Side-chain changes in a minibinder against a halobacterial thioredoxin

The starting design is a helical minibinder of 91 residues, modelled with its second and fourth helices resting against a thioredoxin from Halobacteria.

Target sequence: MAATDHDRIVHVDDDSYETAVGDGLVLLDFWAEWCGPCTALGPVVEEHPRLTVAKIDADENEATMEEFGVRSIPTMILFERGEPVEVFAGKVAYPKLERAIEKHA

Starting design: SISRRELVRSIKRRLRELSSADAILAFFGWALRRFIEELSERDMFELLLEALRQAYRQGELTEEWARRFIEVFRRAIERRRRALRRRRASR

Structure prediction before any mutation:
Amino acid sequence: MAATDHDRIVHVDDDSYETAVGDGLVLLDFWAEWCGPCTALGPVVEEHPRLTVAKIDADENEATMEEFGVRSIPTMILFERGEPVEVFAGKVAYPKLERAIEKHA
Amino acid sequence: SISRRELVRSIKRRLRELSSADAILAFFGWALRRFIEELSERDMFELLLEALRQAYRQGELTEEWARRFIEVFRRAIERRRRALRRRRASR
Repeated sequence: MAATDHDRIVHVDDDSYETAVGDGLVLLDFWAEWCGPCTALGPVVEEHPRLTVAKIDADENEATMEEFGVRSIPTMILFERGEPVEVFAGKVAYPKLERAIEKHA
Repeated sequence: SISRRELVRSIKRRLRELSSADAILAFFGWALRRFIEELSERDMFELLLEALRQAYRQGELTEEWARRFIEVFRRAIERRRRALRRRRASR
């Protein structure tokens, strides 16, 4: 389980992700150790005070992967008040991610 | 509380507002889990068809994408059936 340097970056699993994405604006980040460096999301949360990041290990949390039809890493799903509103499948540049966050903030 | 028909119409409306097959799929999976007790299997199939239609309108419905939508649907049906069996067993 990876440690987080930001109080708005949390780690979730199949049992806890639903609560974590249920309120406000949350980016659910599907990651895995083997996929190389995960996108550093510290700068994104600093720039967007209402955003929380919930990191979920794709190798350990197959049920959530299956629920959302996620087949590749990295994938991020933006939730607004518990509803998915955007998906970023594959590598995404920060400006594109930030524009989507601003649209829903 | 809203009726089941109103719920299905609301979900369809939200599916029509999404701008990518990925977002449509994620919302579809979410809705089937979130409303597992309110939706019938017929409702879930109707929502599958709507999700596929919207992915098609986006120009993104390939055989691979169709399989992804169908797999999410199939797992949601299984989840619902298990939930109903558990409720009957507990009565």

All structures and binding outcomes described here come from computational prediction, and none has been measured by experiment.

From the binder's second helix, D22 lies against target V87 and L25 against target G69. Binder W30 covers target G82, E83 and P84 and hydrogen bonds to the G82 backbone, while binder R33 forms salt bridges with target E18 and E67. The binder's first helix pairs R14 with target E83, and its fourth places R68 by target G69 and R71, and R75 against target E66. Each design is compared with the parent sequence, the best so far, which is initially the starting design. Mutated positions always belong to the binder.

The first design changes R to H at position 68, where the arginine hydrogen bonds to the backbone of target G69 and lies against the similarly charged target R71. The result is a poorer predicted binder. Histidine packs against and hydrogen bonds to R71 but loses the bond to G69, which may be worth more than relief from charge repulsion.

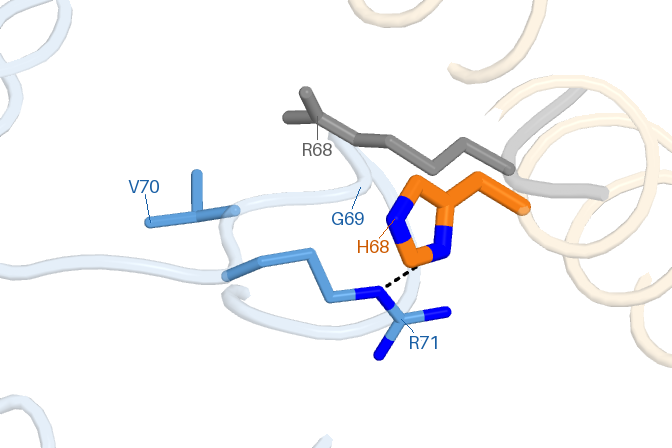
R to H at position 68 beside target G69, V70 and R71, with the old side chain gray, the new one orange and target residues blue. Dashes in these pictures mark polar contacts in a single prediction; the text counts only contacts that most of the models share.

L to I at position 25 alters a second-helix residue that rests on target G69. Predicted binding is about the same. Isoleucine keeps that contact, suggesting that branching matters little here. Binder A26 also meets target F68, and binder E64 pairs with target R71, without evident benefit.

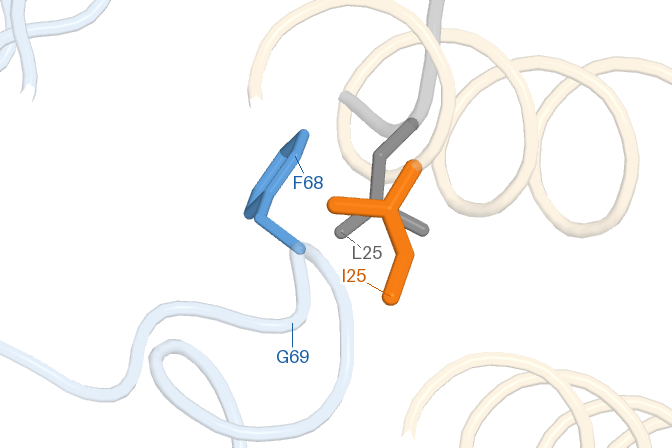
L to I at position 25, with target F68 and G69.

The next design combines G to F at position 29 with V to A at position 72. The glycine grazes target E67, and the valine lightly touches the target from E66 to G69. This is a much poorer predicted binder, with no reliable placement on the target. The ring may crowd a close approach between helices, or alanine may leave a gap, but the effects cannot be separated.

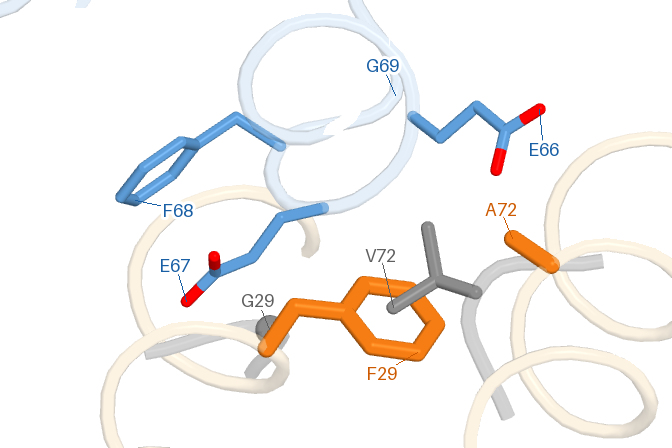
V to A at position 72 and G to F at position 29, with target E66 to G69.

At position 22, D to Y replaces a small acidic residue lying against target V87. The design is a poorer predicted binder, although tyrosine reaches both V87 and A89 and binder E64 pairs with target R71. The contacts do not explain the decline.

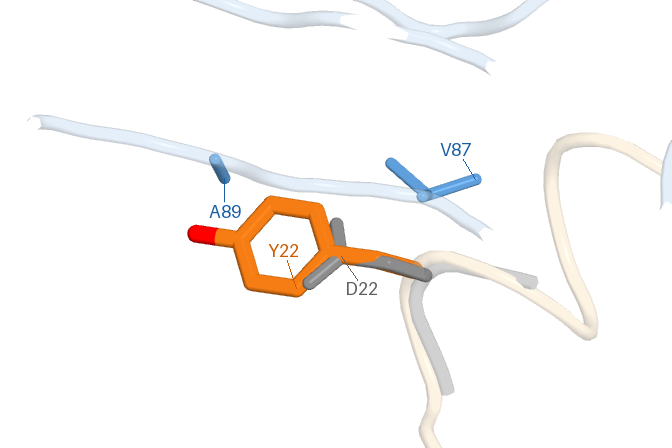
D to Y at position 22, with target V87 and A89.

F to I at position 27 removes a second-helix ring that only brushes target E83 and P84. A much poorer predicted binder results, and its position on the target is uncertain. The ring may matter more than its light contact implies, perhaps by supporting binder W30 one turn away.

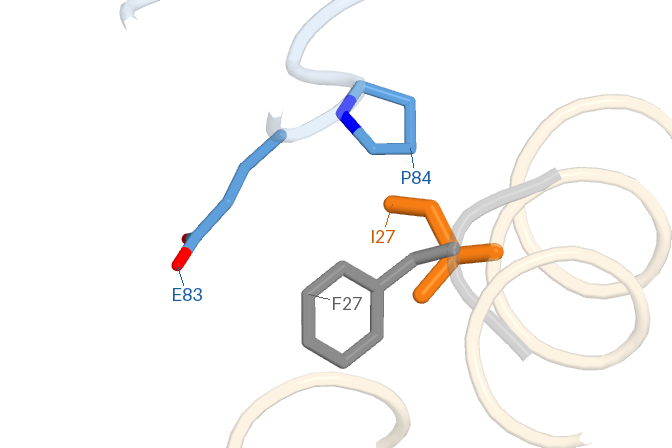
F to I at position 27, with target E83 and P84.

In the fourth helix, E to W at position 64 replaces a glutamate with no persistent target contact in the parent sequence. This too is a much poorer predicted binder, lacking a dependable binding arrangement. Since the glutamate can reach target R71 in other designs, a bulky, uncharged ring may fit badly there.

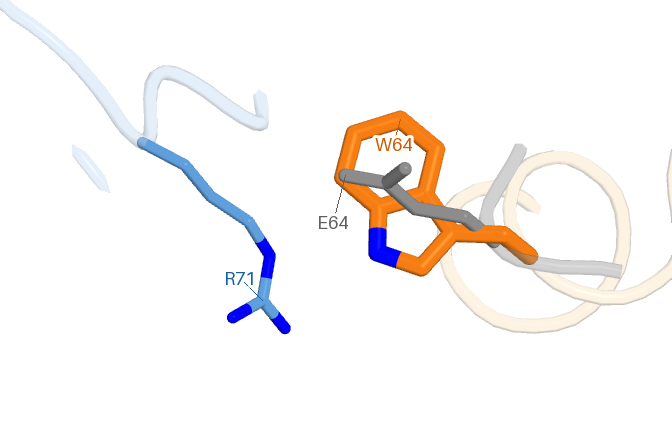
E to W at position 64, with target R71.

Two arginines change next, R to K at position 33 and R to V at position 75. The former bridges target E18 and E67, and the latter packs and pairs with target E66. Together the mutations give a better predicted binder, which becomes the parent sequence. Lysine preserves the salt bridges in this acidic patch, valine retains only the packing on E66, and binder E64 pairs with target R71. The E66 salt bridge thus appears dispensable, though neither mutation can be credited individually.

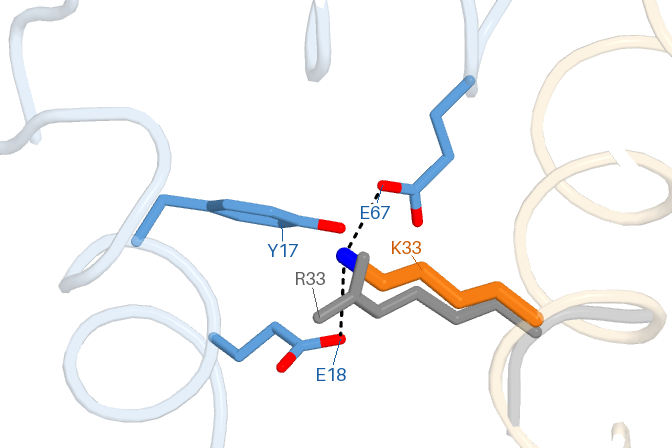
R to K at position 33, with target Y17, E18 and E67.

A to L at position 23 enlarges a second-helix residue that just reaches V85 and V87 on a target strand. The design is a better predicted binder and is carried forward. Leucine lies along target P84, V85, E86 and V87, probably burying nonpolar surface that alanine leaves open. Target R71 meanwhile loses both its salt bridge to binder E64 and its close approach to the positive charge of binder R68.

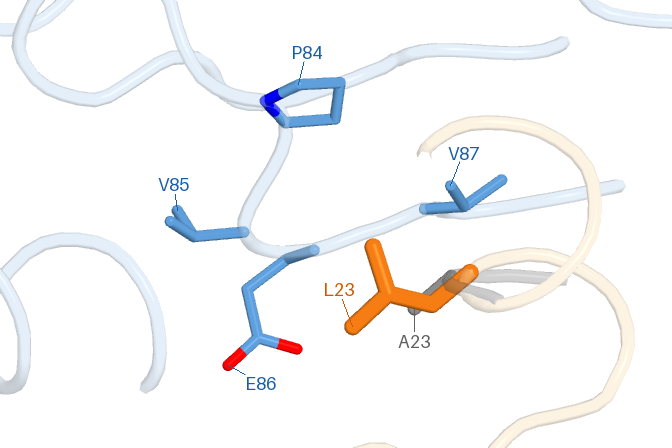
A to L at position 23, with target P84 to V87.

The following design carries R to H at position 14, L to M at position 25, A to V at position 26 and R to T at position 68. In the parent sequence, R14 pairs with target E83, L25 rests on target G69, A26 skims target F68, I77, P84 and V87, and R68 bonds to the G69 backbone. It is neither a better nor a poorer predicted binder, and is not retained. Valine packs into the hydrophobic patch that alanine skims and methionine stays on G69, but histidine gives up the salt bridge, and threonine packs on G69 and R71 without the hydrogen bond. Binder E64 and R79 gain salt bridges to target R71 and E67, while binder L23 and W30 lose some packing. Gains and losses plausibly cancel.

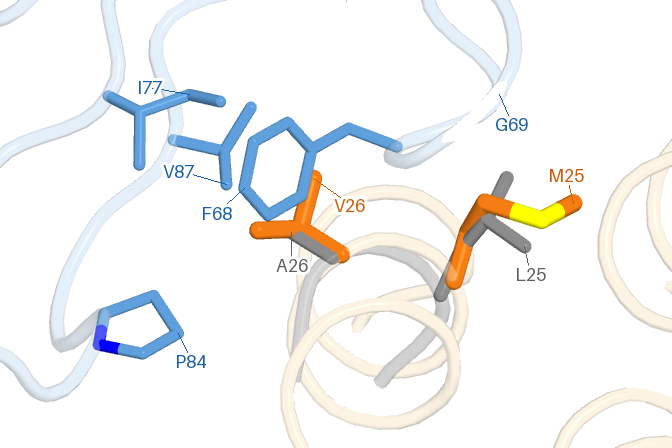
A to V at position 26 and L to M at position 25, with target F68, G69, I77, P84 and V87.

Another design makes L to F at position 23, L to F at position 25, G to H at position 29 and K to N at position 33. The old residues meet the target at P84 to V87, at G69, lightly at E67, and at E18 and E67, respectively. The outcome is a much poorer predicted binder that cannot be placed with confidence. Added bulk along the second helix and the loss of lysine's charge are both possible causes.

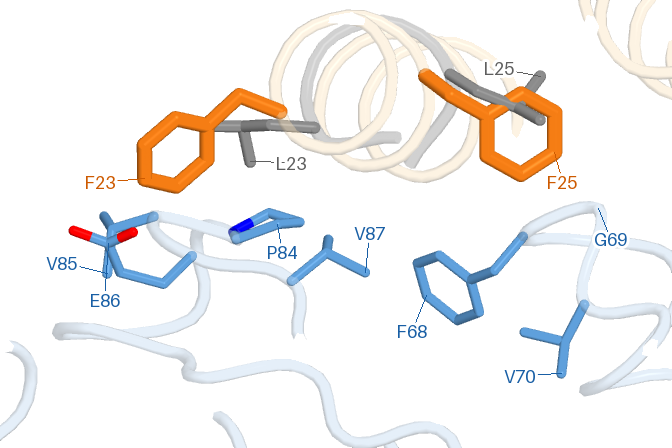
L to F at positions 23 and 25, with the variant laid onto the earlier design's pose beside target F68 to V70 and P84 to V87.

Near the binder's C terminus, R to K at position 87 and S to A at position 90 alter residues with no lasting target contact. Predicted binding is essentially unchanged. The replacements also stay clear of the target.

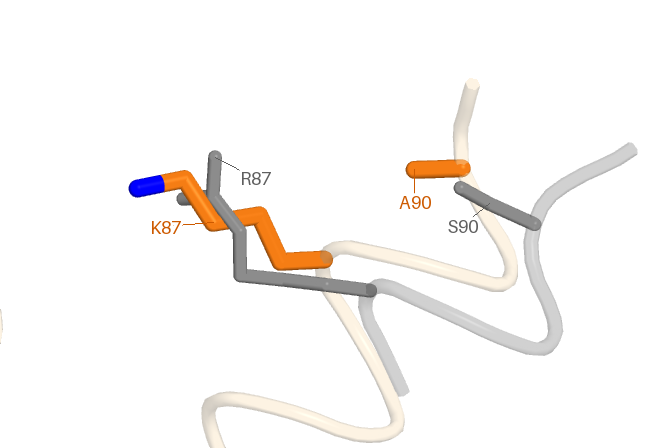
R to K at position 87 and S to A at position 90, with no target residue close enough to draw.

L to V at position 25 shortens the side chain resting on target G69. The design is a comparable predicted binder, and the parent sequence stays. Valine only grazes target F68 and G69, while binder R68 now packs on G69, so leucine's contact seems replaceable.

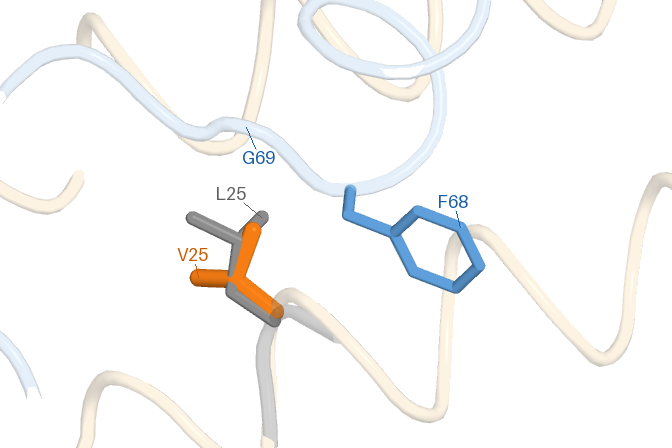
L to V at position 25, with target F68 and G69.

E to Q at position 38 removes a charge from a second-helix site that does not engage the target. This makes little difference to predicted binding, and glutamine likewise finds no partner.

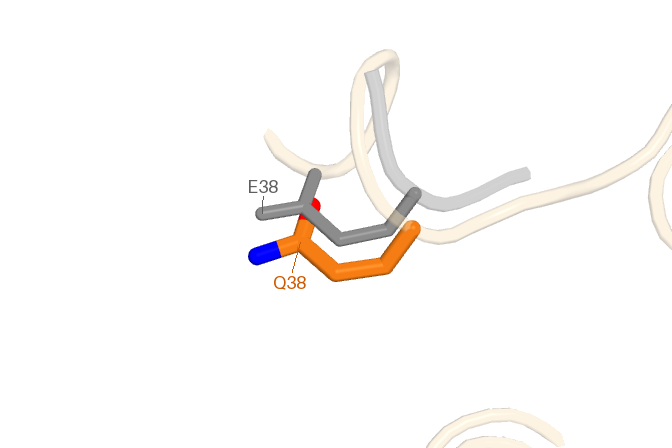
E to Q at position 38, with no target residue within drawing range.

The next design brings together S to E at position 19, L to V at position 25, A to V at position 26 and E to H at position 71. Binder S19 sits in a loop without steady target contact, L25 rests on target G69, A26 skims the hydrophobic patch, and E71 brushes target R71. This combination is a better predicted binder and becomes the parent sequence. V26 packs against target F68, I77, P84 and V87, binder F27 settles onto P84, and binder R68 packs on G69. E19 stays free, while V25 and H71 touch the target only lightly. Filling the patch is a plausible explanation, but V26 is never tested alone, and its earlier combination gave no net gain.

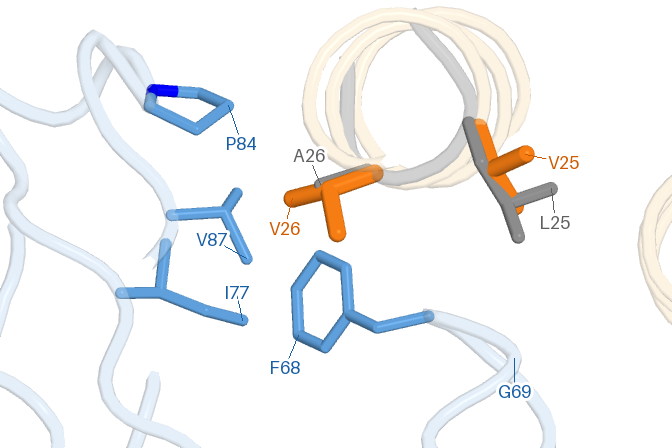
A to V at position 26 and L to V at position 25, with target F68, G69, I77, P84 and V87.

V to L at position 72 lengthens the fourth-helix residue that lightly touches target E66 to G69. It yields a poorer predicted binder. Leucine packs on G69, but binder R68 loses its packing there and approaches the like charge of target R71. Binder L23 and K33 also lose packing on target P84 and E18, suggesting that the larger side chain shifts the whole interface.

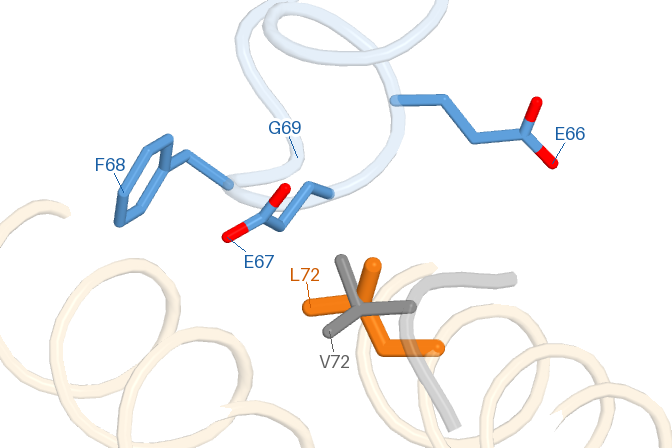
V to L at position 72, with target E66 to G69.

A further design has L to Y at position 23, F to L at position 27, K to V at position 33 and H to G at position 71. The old residues respectively cover target P84 to V87, pack on E83 and P84, bridge E18 and E67, and graze E66 and R71. The predicted binder is much poorer. Tyrosine hydrogen bonds to the backbone of target P84 and V85, but leucine scarcely reaches P84, valine meets E67 without salt bridges, and glycine loses touch. Binder D22 moves from target V87 to A89, binder W30 loses its packing on G82, and binder R79 pairs with E67. Losing the ring at 27 and the charge at 33 would fit earlier results, though no cause is isolated.

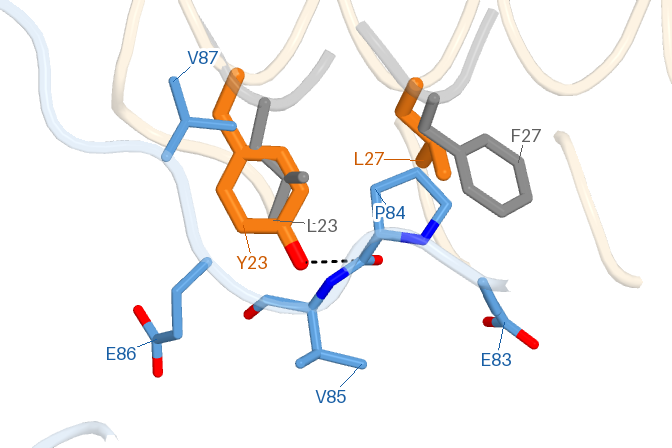
L to Y at position 23 and F to L at position 27, with target E83 to V87.

E to A at position 78 trims a fourth-helix residue that has no regular partner on the target. The design is a similar predicted binder, and alanine makes no steady contact either.

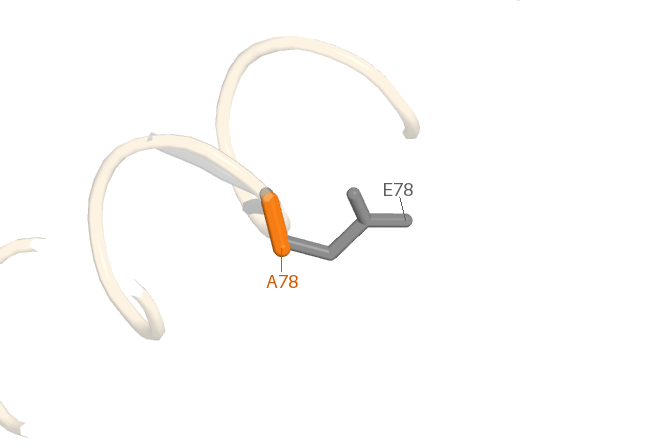
E to A at position 78, with no target residue near enough to show.

I to L at position 2 and A to G at position 21 affect the N-terminal loop and second helix, at sites that do not hold the target. Predicted binding stays about level, and both replacements remain out of steady contact.

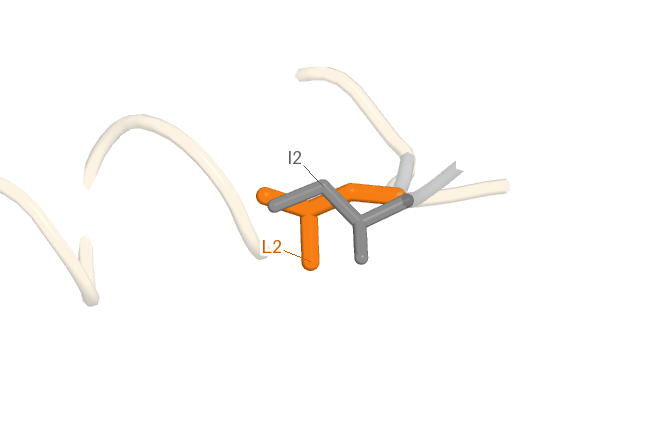
I to L at position 2, with no target residue in range.

In the third helix, L to T at position 49 puts a smaller, polar residue at a site outside the interface. The design is no better or poorer as a predicted binder, consistent with threonine also having no stable target contact.

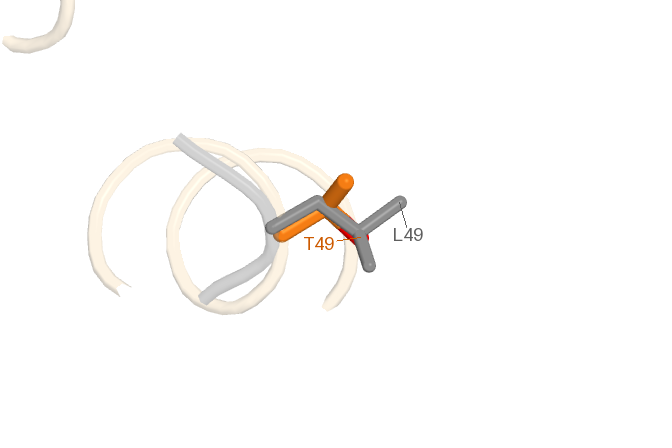
L to T at position 49, with no target residue close enough to appear.

The best design overall carries S to E at position 19, A to L at 23, L to V at 25, A to V at 26, R to K at 33, E to H at 71 and R to V at 75. It is a much better predicted binder than the starting design, and its interface is modelled with confidence.

Final design: SISRRELVRSIKRRLRELESADLIVVFFGWALKRFIEELSERDMFELLLEALRQAYRQGELTEEWARRFIHVFRVAIERRRRALRRRRASR

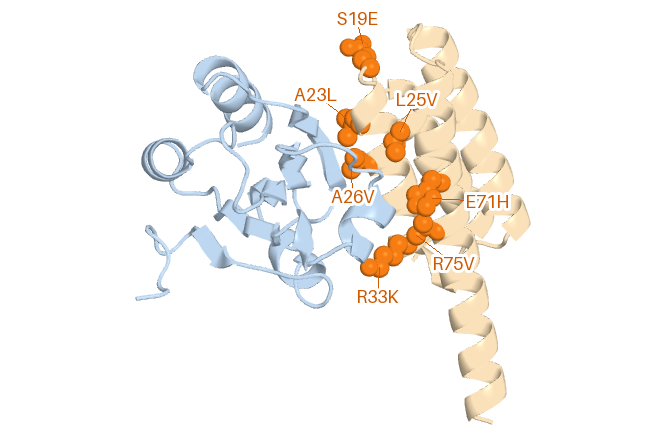
The whole final complex, with the target pale blue, the binder pale orange and side chains that differ from the start as orange spheres.

For this target, the predictions favor a helix that lays nonpolar side chains over F68, I77 and the strand from E83 to V87. On the binder, this means leucine at 23, the clearest individual gain, probably valine at 26, and phenylalanine at 27, with W30 covering G82 to P84, although W30 itself is never varied. Around this center, the favored design keeps positive charges at 33 for target E18 and E67 and at 14 for target E83, with arginine at 68 bonding to the G69 backbone. Position 25 accepts several aliphatic residues, and the sites tested away from the interface make little difference. The predictions disfavor tyrosine at 22, tryptophan at 64, histidine at 68 and leucine in place of valine at 72. They also suggest avoiding rings in place of G29 and removal of the charge at 33, though that evidence comes only from combined mutations.